# Substitutions in a minibinder against a Penicillium oxidoreductase

The starting design is a 69-residue minibinder that lies along its target, an NADP-dependent oxidoreductase domain-containing protein from Penicillium, possibly represented here by a single domain.

Target: MMKYVQLGTSGLRIAPVGVGCMSFGNPEGRFKWAIPEEEALPILNHCYDSGLNFYDTANAYSNGQSEEILGKAIKKYGWRRENIVIATKLWAPVGRDLEEPLAMNEEQRDNSGYLNQYGLSRKHTFDSIDASLKRLDLPYVDLLQIHRFDPQHQ

Starting design: MLEAIKDIVKALGNQKKAKVAGVSIDKDGDLYVLSFKNKDGRIIISFFSPDKDLLDAAVKEELEERLKQ

Modelled complex:
Amino acid sequence: MMKYVQLGTSGLRIAPVGVGCMSFGNPEGRFKWAIPEEEALPILNHCYDSGLNFYDTANAYSNGQSEEILGKAIKKYGWRRENIVIATKLWAPVGRDLEEPLAMNEEQRDNSGYLNQYGLSRKHTFDSIDASLKRLDLPYVDLLQIHRFDPQHQ
Amino acid sequence: MLEAIKDIVKALGNQKKAKVAGVSIDKDGDLYVLSFKNKDGRIIISFFSPDKDLLDAAVKEELEERLKQ
Repeated sequence: MMKYVQLGTSGLRIAPVGVGCMSFGNPEGRFKWAIPEEEALPILNHCYDSGLNFYDTANAYSNGQSEEILGKAIKKYGWRRENIVIATKLWAPVGRDLEEPLAMNEEQRDNSGYLNQYGLSRKHTFDSIDASLKRLDLPYVDLLQIHRFDPQHQ
Repeated sequence: MLEAIKDIVKALGNQKKAKVAGVSIDKDGDLYVLSFKNKDGRIIISFFSPDKDLLDAAVKEELEERLKQ
């Protein structure tokens, strides 16, 4: 029997252990380490069936594929949205395809099609949330975080 | 909680590429991150908690199982 706890002082009830989604994505391109969708979906559903309800992803993980895979699990297995807590993160640009370079300085970002697509400006924050909601196929997320770690591989 | 993690790891053993061959705990700020890895060293799934003891029990059990081999 799972004992749920409060997430800080938020009132949200979560399992005491969260599920990290950094590993999920398409291994065909730059993300050779990624666990592809067909393997990830049953793993995620085992987590849900075991009573884990706190799922943490980020828009940068596998250039958005981690968010897409999590959203597909929710829909495919009919997870109850009201029972789960979905967290994502933003800061970095989200690469446009599987081969897009991950490591860029500010000047490189500005001059390679990522102008205004990183950092914490209101514009980028709103654009990132909208894109994340589309990838997750959700009308809202429960927690939005600043992604300060460079996931180098995700 | 330990039973939930153990059940997930056991279920992974039924998947060709998801069979666990390694486990590690890393610290990331105030959180501990437990990672289960396949034989190629790829992270299959990660779990996180501020409660290290909760994650330590899973590591200890996985290491004990590996030592029986």

The binder's third strand pairs with a target strand, with backbone hydrogen bonds from Ser46 to target Gly20 and from Phe48 to target Gly18. Its first helix rests Ile8, Ala11 and Leu12 against the target helix bearing Ile43, His46, Cys47 and Ser50. Two binder loops reach target Glu39 and Trp33.

All structures are computed, and every verdict on binding comes from a predicted score for the interface, with nothing measured. Each design is compared with the parent, the best design up to that point.

## Design 1: R42Y

R42Y is superior to the starting design by the score. In this binder loop, Arg42 packs against target Trp33 and hydrogen-bonds to the backbone of Trp33 and Ala34. Tyrosine gives up those bonds but keeps the packing, so an aromatic ring may be the better partner for the indole. Contacts also rearrange nearby, with binder Lys16 gaining a backbone hydrogen bond to target Glu39. This design becomes the parent.

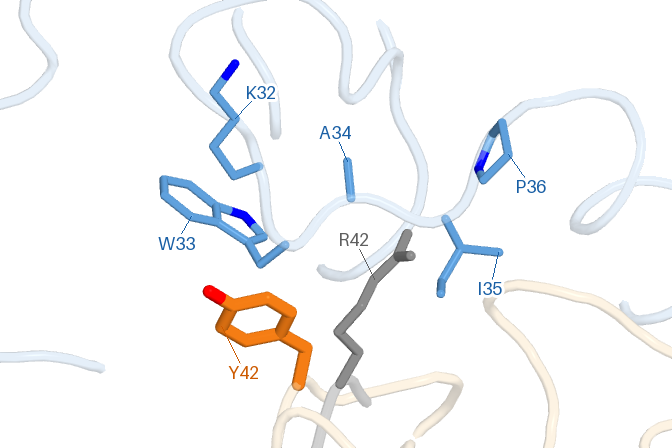
R42Y beside target Lys32 to Pro36, with the old side chain in gray, the new one in orange and target residues in blue. In every panel, a dashed line is a polar contact in that particular model; some don't hold up in repeat predictions, and the text doesn't count them.

## Design 2: Y42S

By the score, Y42S is inferior to the parent. Serine still touches target Trp33, but it offers far less surface than a ring, which probably explains the decline. Binder Ala18 also loses its packing against target Glu39. Tyr42 stays.

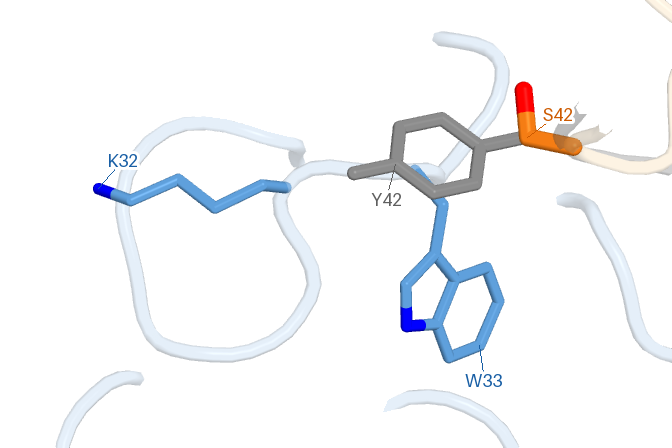
Y42S with target Lys32 and Trp33.

## Design 3: A18I, I45A, F47I

Together, A18I, I45A and F47I are far inferior by the score, and no reliable pose emerges. In the parent, the loop residue Ala18 contacts target Glu39. On the binder strand, Ile45 covers target Val19 and Phe24, while Phe47 covers target Val17, Val19, Cys47 and Leu52. Shrinking both strand residues plausibly hollows out this hydrophobic patch, though A18I may share the blame. All three are dropped.

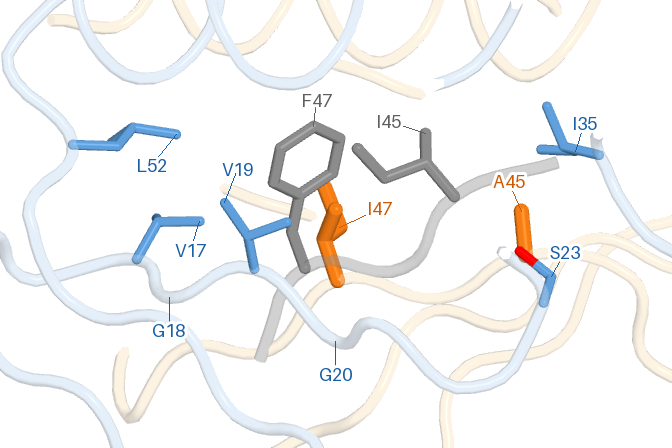
F47I and I45A, with target residues including Val17, Val19 and Leu52.

## Design 4: K16N, S46L

Pairing K16N with S46L gives a design that is inferior by the score. Leu46 keeps the strand's backbone bond to target Gly20 and adds packing on Gly20 and Met22. In the binder loop, however, Asn16 lacks the backbone bond that Lys16 makes to target Glu39, and Lys17 lets go of target Pro27 and Lys32. The loosened loop may outweigh the new packing, but the two effects cannot be separated. The parent is unchanged.

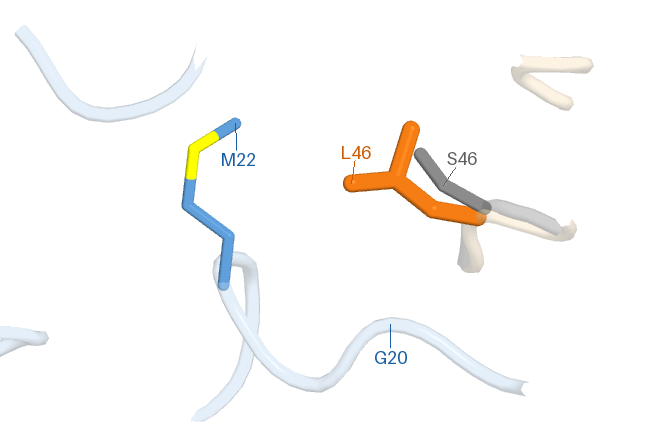
S46L next to target Gly20 and Met22.

## Design 5: S49F

S49F proves far inferior by the score. Ser49, on the binder's pairing strand, hydrogen-bonds to the backbone of target Pro16 and packs against Val17. Phenylalanine retains only the packing, and binder Phe48 loses touch with target Phe54. The likely cost is the missing hydroxyl, perhaps compounded by the bulk of the ring. Ser49 is retained.

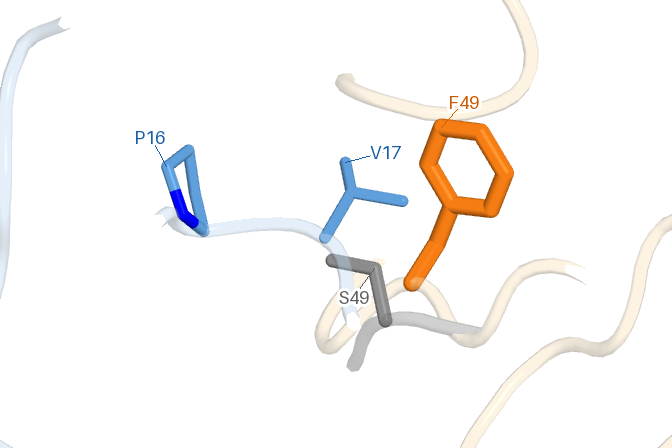
S49F with target Pro16 and Val17.

## Design 6: Q15S

The score rates Q15S inferior to the parent. Binder Gln15, in the loop after the first helix, packs against target Glu39. Serine hydrogen-bonds to it instead, and binder Lys17 gains a salt bridge to target Glu38. Meanwhile Lys16 loses its backbone bond to target Glu39, and Lys17 leaves target Pro27 and Lys32. The new polar contacts apparently fail to repay those losses, and the substitution is discarded.

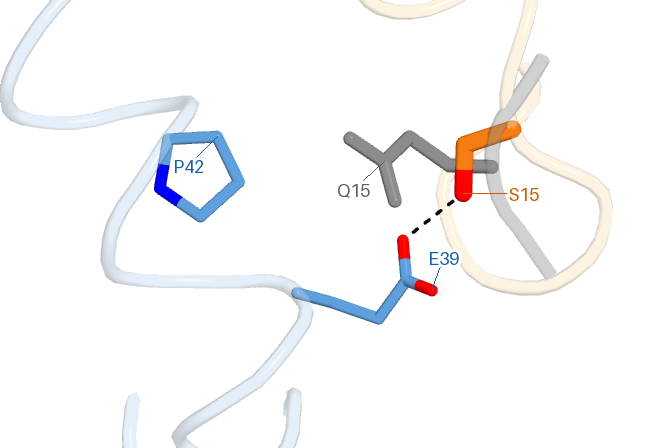
Q15S near target Glu39 and Pro42.

## Design 7: A4F, Q15K, Y42I

Combining A4F, Q15K and Y42I is far inferior by the score. On the first helix, Ala4 only grazes target Ser50, whereas Phe4 reaches target Met2, Val17 and Leu52. Binder Met1 loses the latter two, suggesting that the ring displaces it. Lys15 trades target Glu39 for target Ile43, and Ile42 still meets target Trp33 but without an aromatic face. Any of these could contribute, and none is kept.

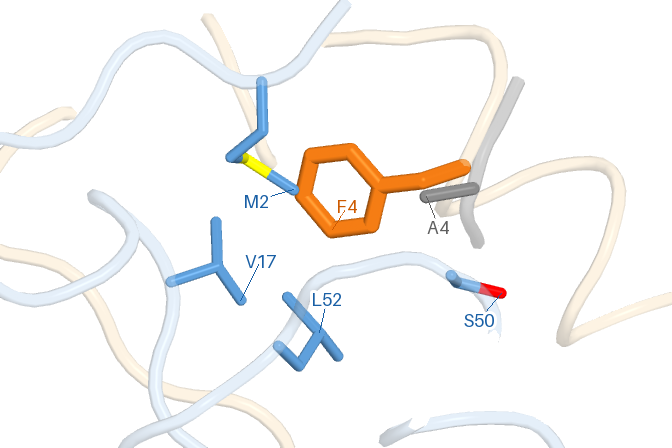
A4F among target Met2, Val17, Ser50 and Leu52.

## Design 8: I43Y

On its own, I43Y is far inferior by the score. In the parent, this binder loop residue lightly brushes target Met22, Ser23, Trp33 and Ile35. Tyrosine packs against Met22, while binder Lys17 loses target Pro27. These modest changes do not explain so large a drop. Binder Ile43 remains.

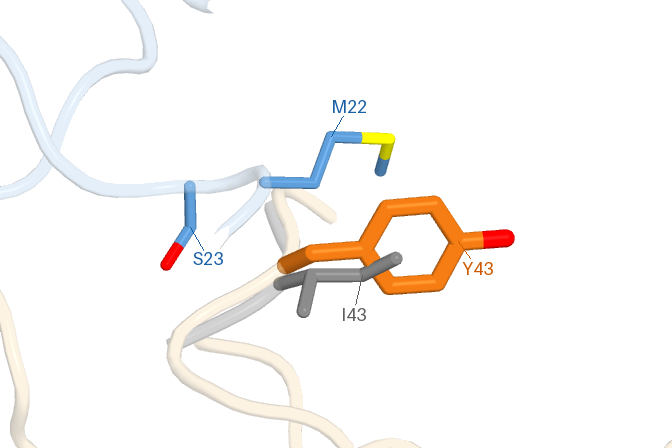
I43Y beside target Met22 and Ser23.

## Design 9: L12Y, Q15R, I44L, F48L

The design carrying L12Y, Q15R, I44L and F48L is inferior by the score. Tyr12 still packs on target Ile43, Leu44 keeps the backbone bond to target Ser23, and Arg15 moves from target Glu39 to Ile35. Leu48 preserves strand pairing but covers less than phenylalanine, losing target Phe54 among others. The whole binder shifts, separating its Ala11 from target His46, so no single cause stands out. The parent is retained.

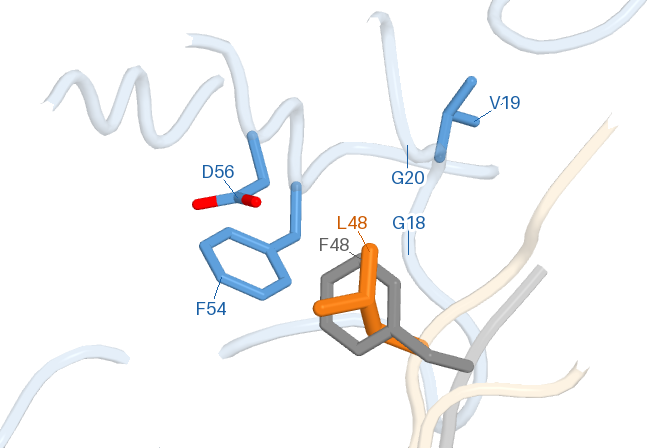
F48L with target Gly18, Val19, Gly20, Phe54 and Asp56.

## Design 10: K17L, N38I, I44T

With K17L, N38I and I44T, the design is far inferior by the score and cannot be placed on the target with confidence. The parent's Lys17 packs against target Pro27, Ile35 and Pro36 and hydrogen-bonds to the backbone of target Lys32. Leucine has neither its reach nor its polar tip, making it a plausible suspect. Binder Asn38 has only marginal contact with target Ile35, and Ile44 bonds through its backbone to target Ser23, but neither substitution can be cleared. All are rejected.

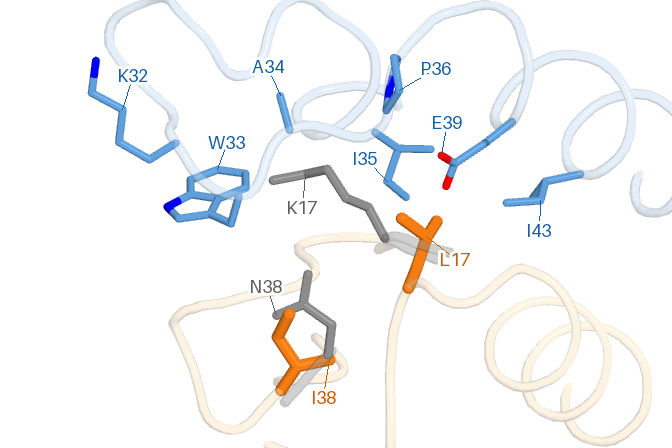
K17L and N38I, with target residues including Lys32, Ile35, Pro36 and Glu39.

## Design 11: L12M, S46T

L12M with S46T is superior by the score. Met12 packs on target Ile43 as leucine does, and Thr46 keeps the backbone bond to target Gly20. Binder Lys17 gains a bond to the backbone of target Ala34 while losing target Pro27. The contacts offer little explanation, although threonine generally favors strands and methionine adapts readily to a surface. Both pass into the new parent.

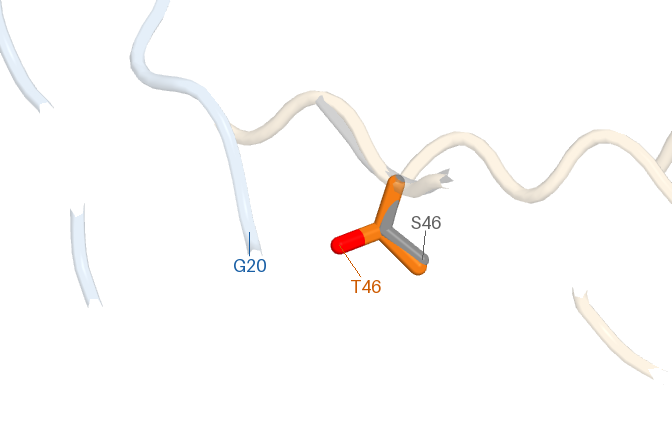
S46T opposite target Gly20.

## Design 12: A4V, D7S, Q15F, K17R

The set A4V, D7S, Q15F and K17R comes out superior by the score. On the first helix, two residues that only skim target Ser50 become engaged: Val4 packs against target Ser50 and Leu52, and Ser7 hydrogen-bonds to target His46. Phe15 extends the packing on target Glu39 to Pro42 and Ile43. Arg17 keeps lysine's hydrogen bonds and packs on both target Pro27 and Pro36. Broader coverage of the target helix is a reasonable explanation, with no individual credit possible. All four are carried forward.

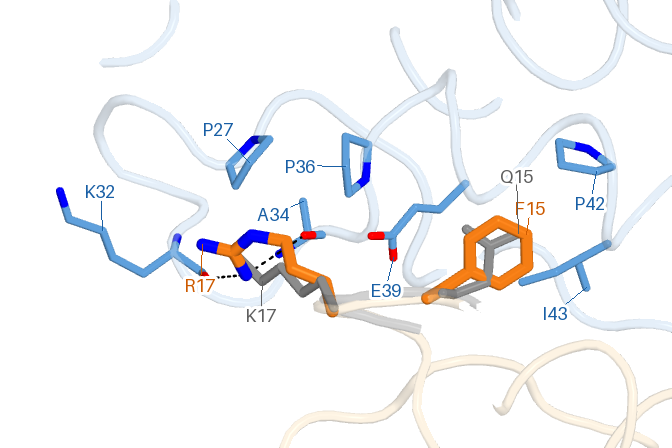
K17R and Q15F, with target residues including Pro27, Pro36, Glu39, Pro42 and Ile43.

## Design 13: F15R, I44Y, T46S, F47V

F15R, I44Y, T46S and F47V together are far inferior by the score. Arg15 makes no lasting contact where phenylalanine covers the target helix. Val47 keeps target Val17 but loses Val19 and Leu52. Tyr44 exchanges target Ser23 and Ile35 for Trp33, while Ser46 still pairs with target Gly20. The binder moves, and a new salt bridge from its Arg17 to target Glu39 apparently cannot offset the lost hydrophobic packing. The parent stands.

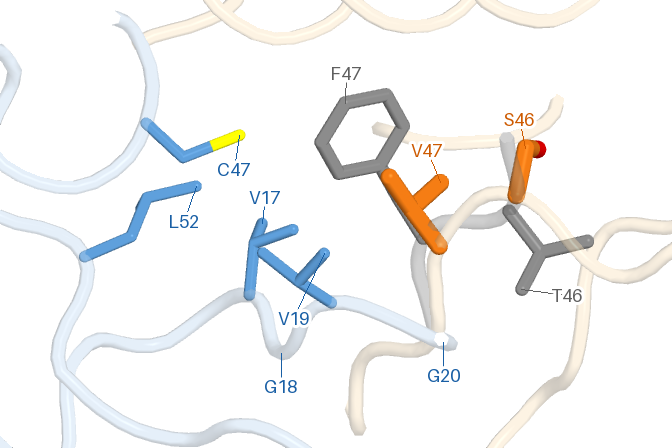
F47V and T46S, with target residues including Val17, Val19, Gly20 and Leu52.

## Design 14: T46Q, F48H

T46Q with F48H is about level with the parent by the score. Both strand residues keep their backbone bonds, to target Gly20 and Gly18 respectively. His48 still packs on target Gly18 and Phe54, gives up Val19 and Gly20, and hydrogen-bonds to Asp56. Backbone pairing may matter more here than the exact side chains. Neither substitution is adopted.

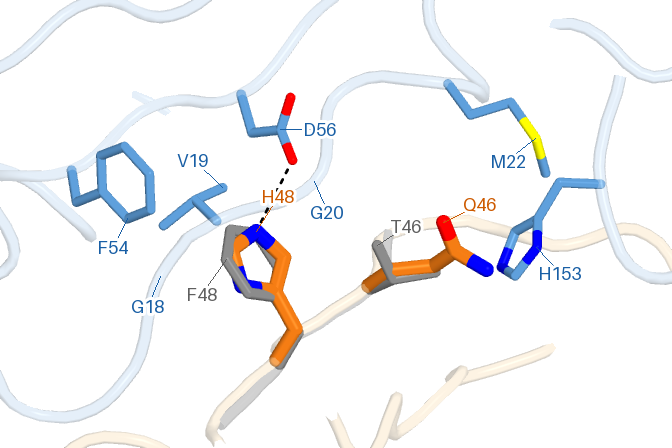
F48H and T46Q, with target residues including Gly18, Gly20, Phe54 and Asp56.

## Design 15: A11F, F48V, L67A

A11F, F48V and L67A yield a design superior by the score. Ala11 touches only target His46, whereas Phe11 also covers target Pro42 and Ile43. Val48 packs less widely than phenylalanine but retains target Phe54 and the backbone bond to Gly18. Position 67, on the second helix, has no consistent target contact as either residue. Binder Tyr42 and Ile43 also pick up target Gln152. The added ring on the helix is an appealing explanation, but it is not tested alone. This design becomes the parent.

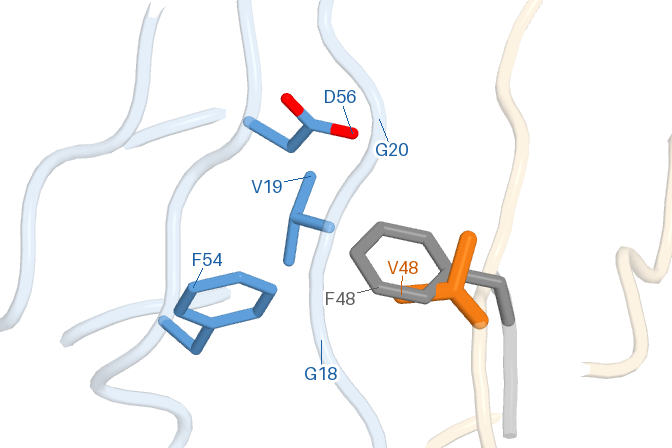
F48V with target Gly18, Val19, Gly20, Phe54 and Asp56.

## Design 16: S49V

By the score, S49V is far inferior. Valine loses the hydrogen bond to the backbone of target Pro16 and the packing on Val17, and binder Met1 and Val4 shed contacts too. Since both a small and a large nonpolar replacement fare badly, the missing hydroxyl is a likelier common cause than bulk. Ser49 stays.

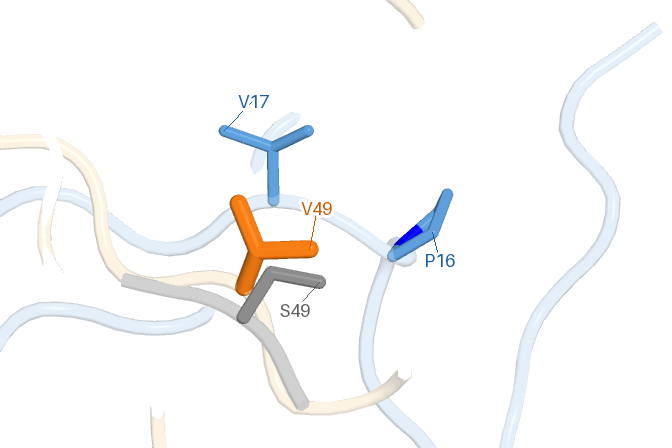
S49V beside target Pro16 and Val17.

## Design 17: I44V

I44V leaves the score essentially unchanged. Both side chains pack against target Ile35 from the binder's third strand, so isoleucine's extra carbon seems to add little. The parent keeps Ile44.

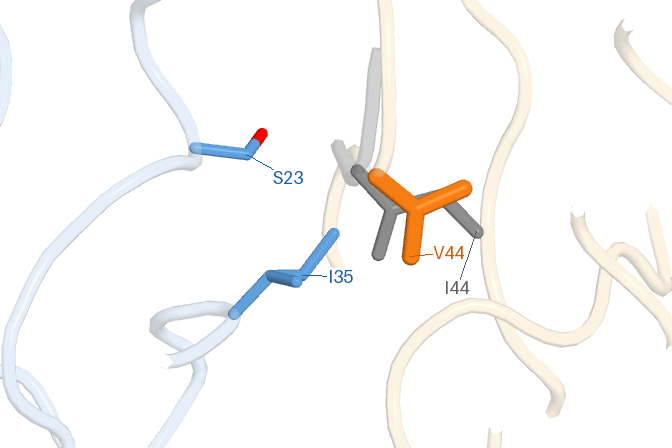
I44V with target Ser23 and Ile35.

## The final design

Design 15 is the best overall, far superior to the start by the score and with a confidently predicted interface. It carries A4V, D7S, A11F, L12M, Q15F, K17R, R42Y, S46T, F48V and L67A.

Final design: MLEVIKSIVKFMGNFKRAKVAGVSIDKDGDLYVLSFKNKDGYIIITFVSPDKDLLDAAVKEELEERAKQ

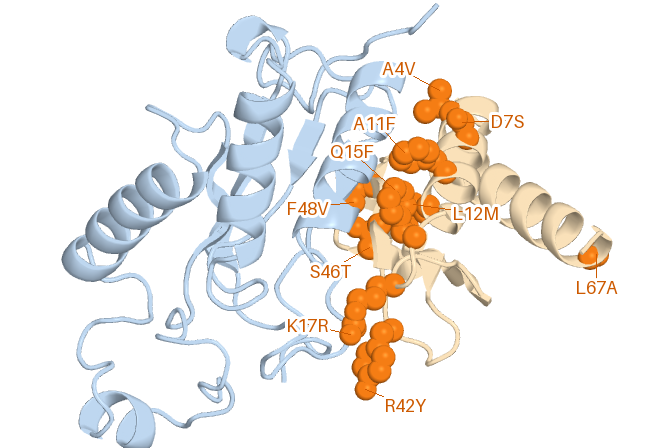
The final complex, with the target in pale blue, the binder in pale orange and side chains that differ from the start as orange spheres.

## What the target wants

The predictions favor a binder strand paired with target Gly18 and Gly20. Binder positions 46 and 48 supply the backbone bonds and accept some variety in side chain. Ile45 and Phe47 provide hydrophobic cover for the patch around target Val17, Val19 and Leu52, and isoleucine or valine serves at 44. Position 49 favors serine, bonded to the backbone of target Pro16.

Over the target helix, the favored binder surface is mostly nonpolar: Val4, Ile8, Phe11, Met12 and Phe15, with Ser7 bonding to target His46 and Met1 packing nearby. Most of these arrive in groups, so their individual worth is uncertain. In the binder loops, the predictions favor tyrosine at 42 against target Trp33, a long hydrogen-bond donor such as arginine at 17 for the backbone of target Lys32, and backbone bonds from 16 and 17 to target Glu39.

The clearest things to avoid in the binder are phenylalanine or valine at 49, tyrosine at 43, and serine at 15 or 42. Shrinking Phe47 or removing the polar tip at 17 also looks risky, though only on evidence from combined substitutions. New salt bridges do not appear to rescue predicted binding when the surrounding packing is lost.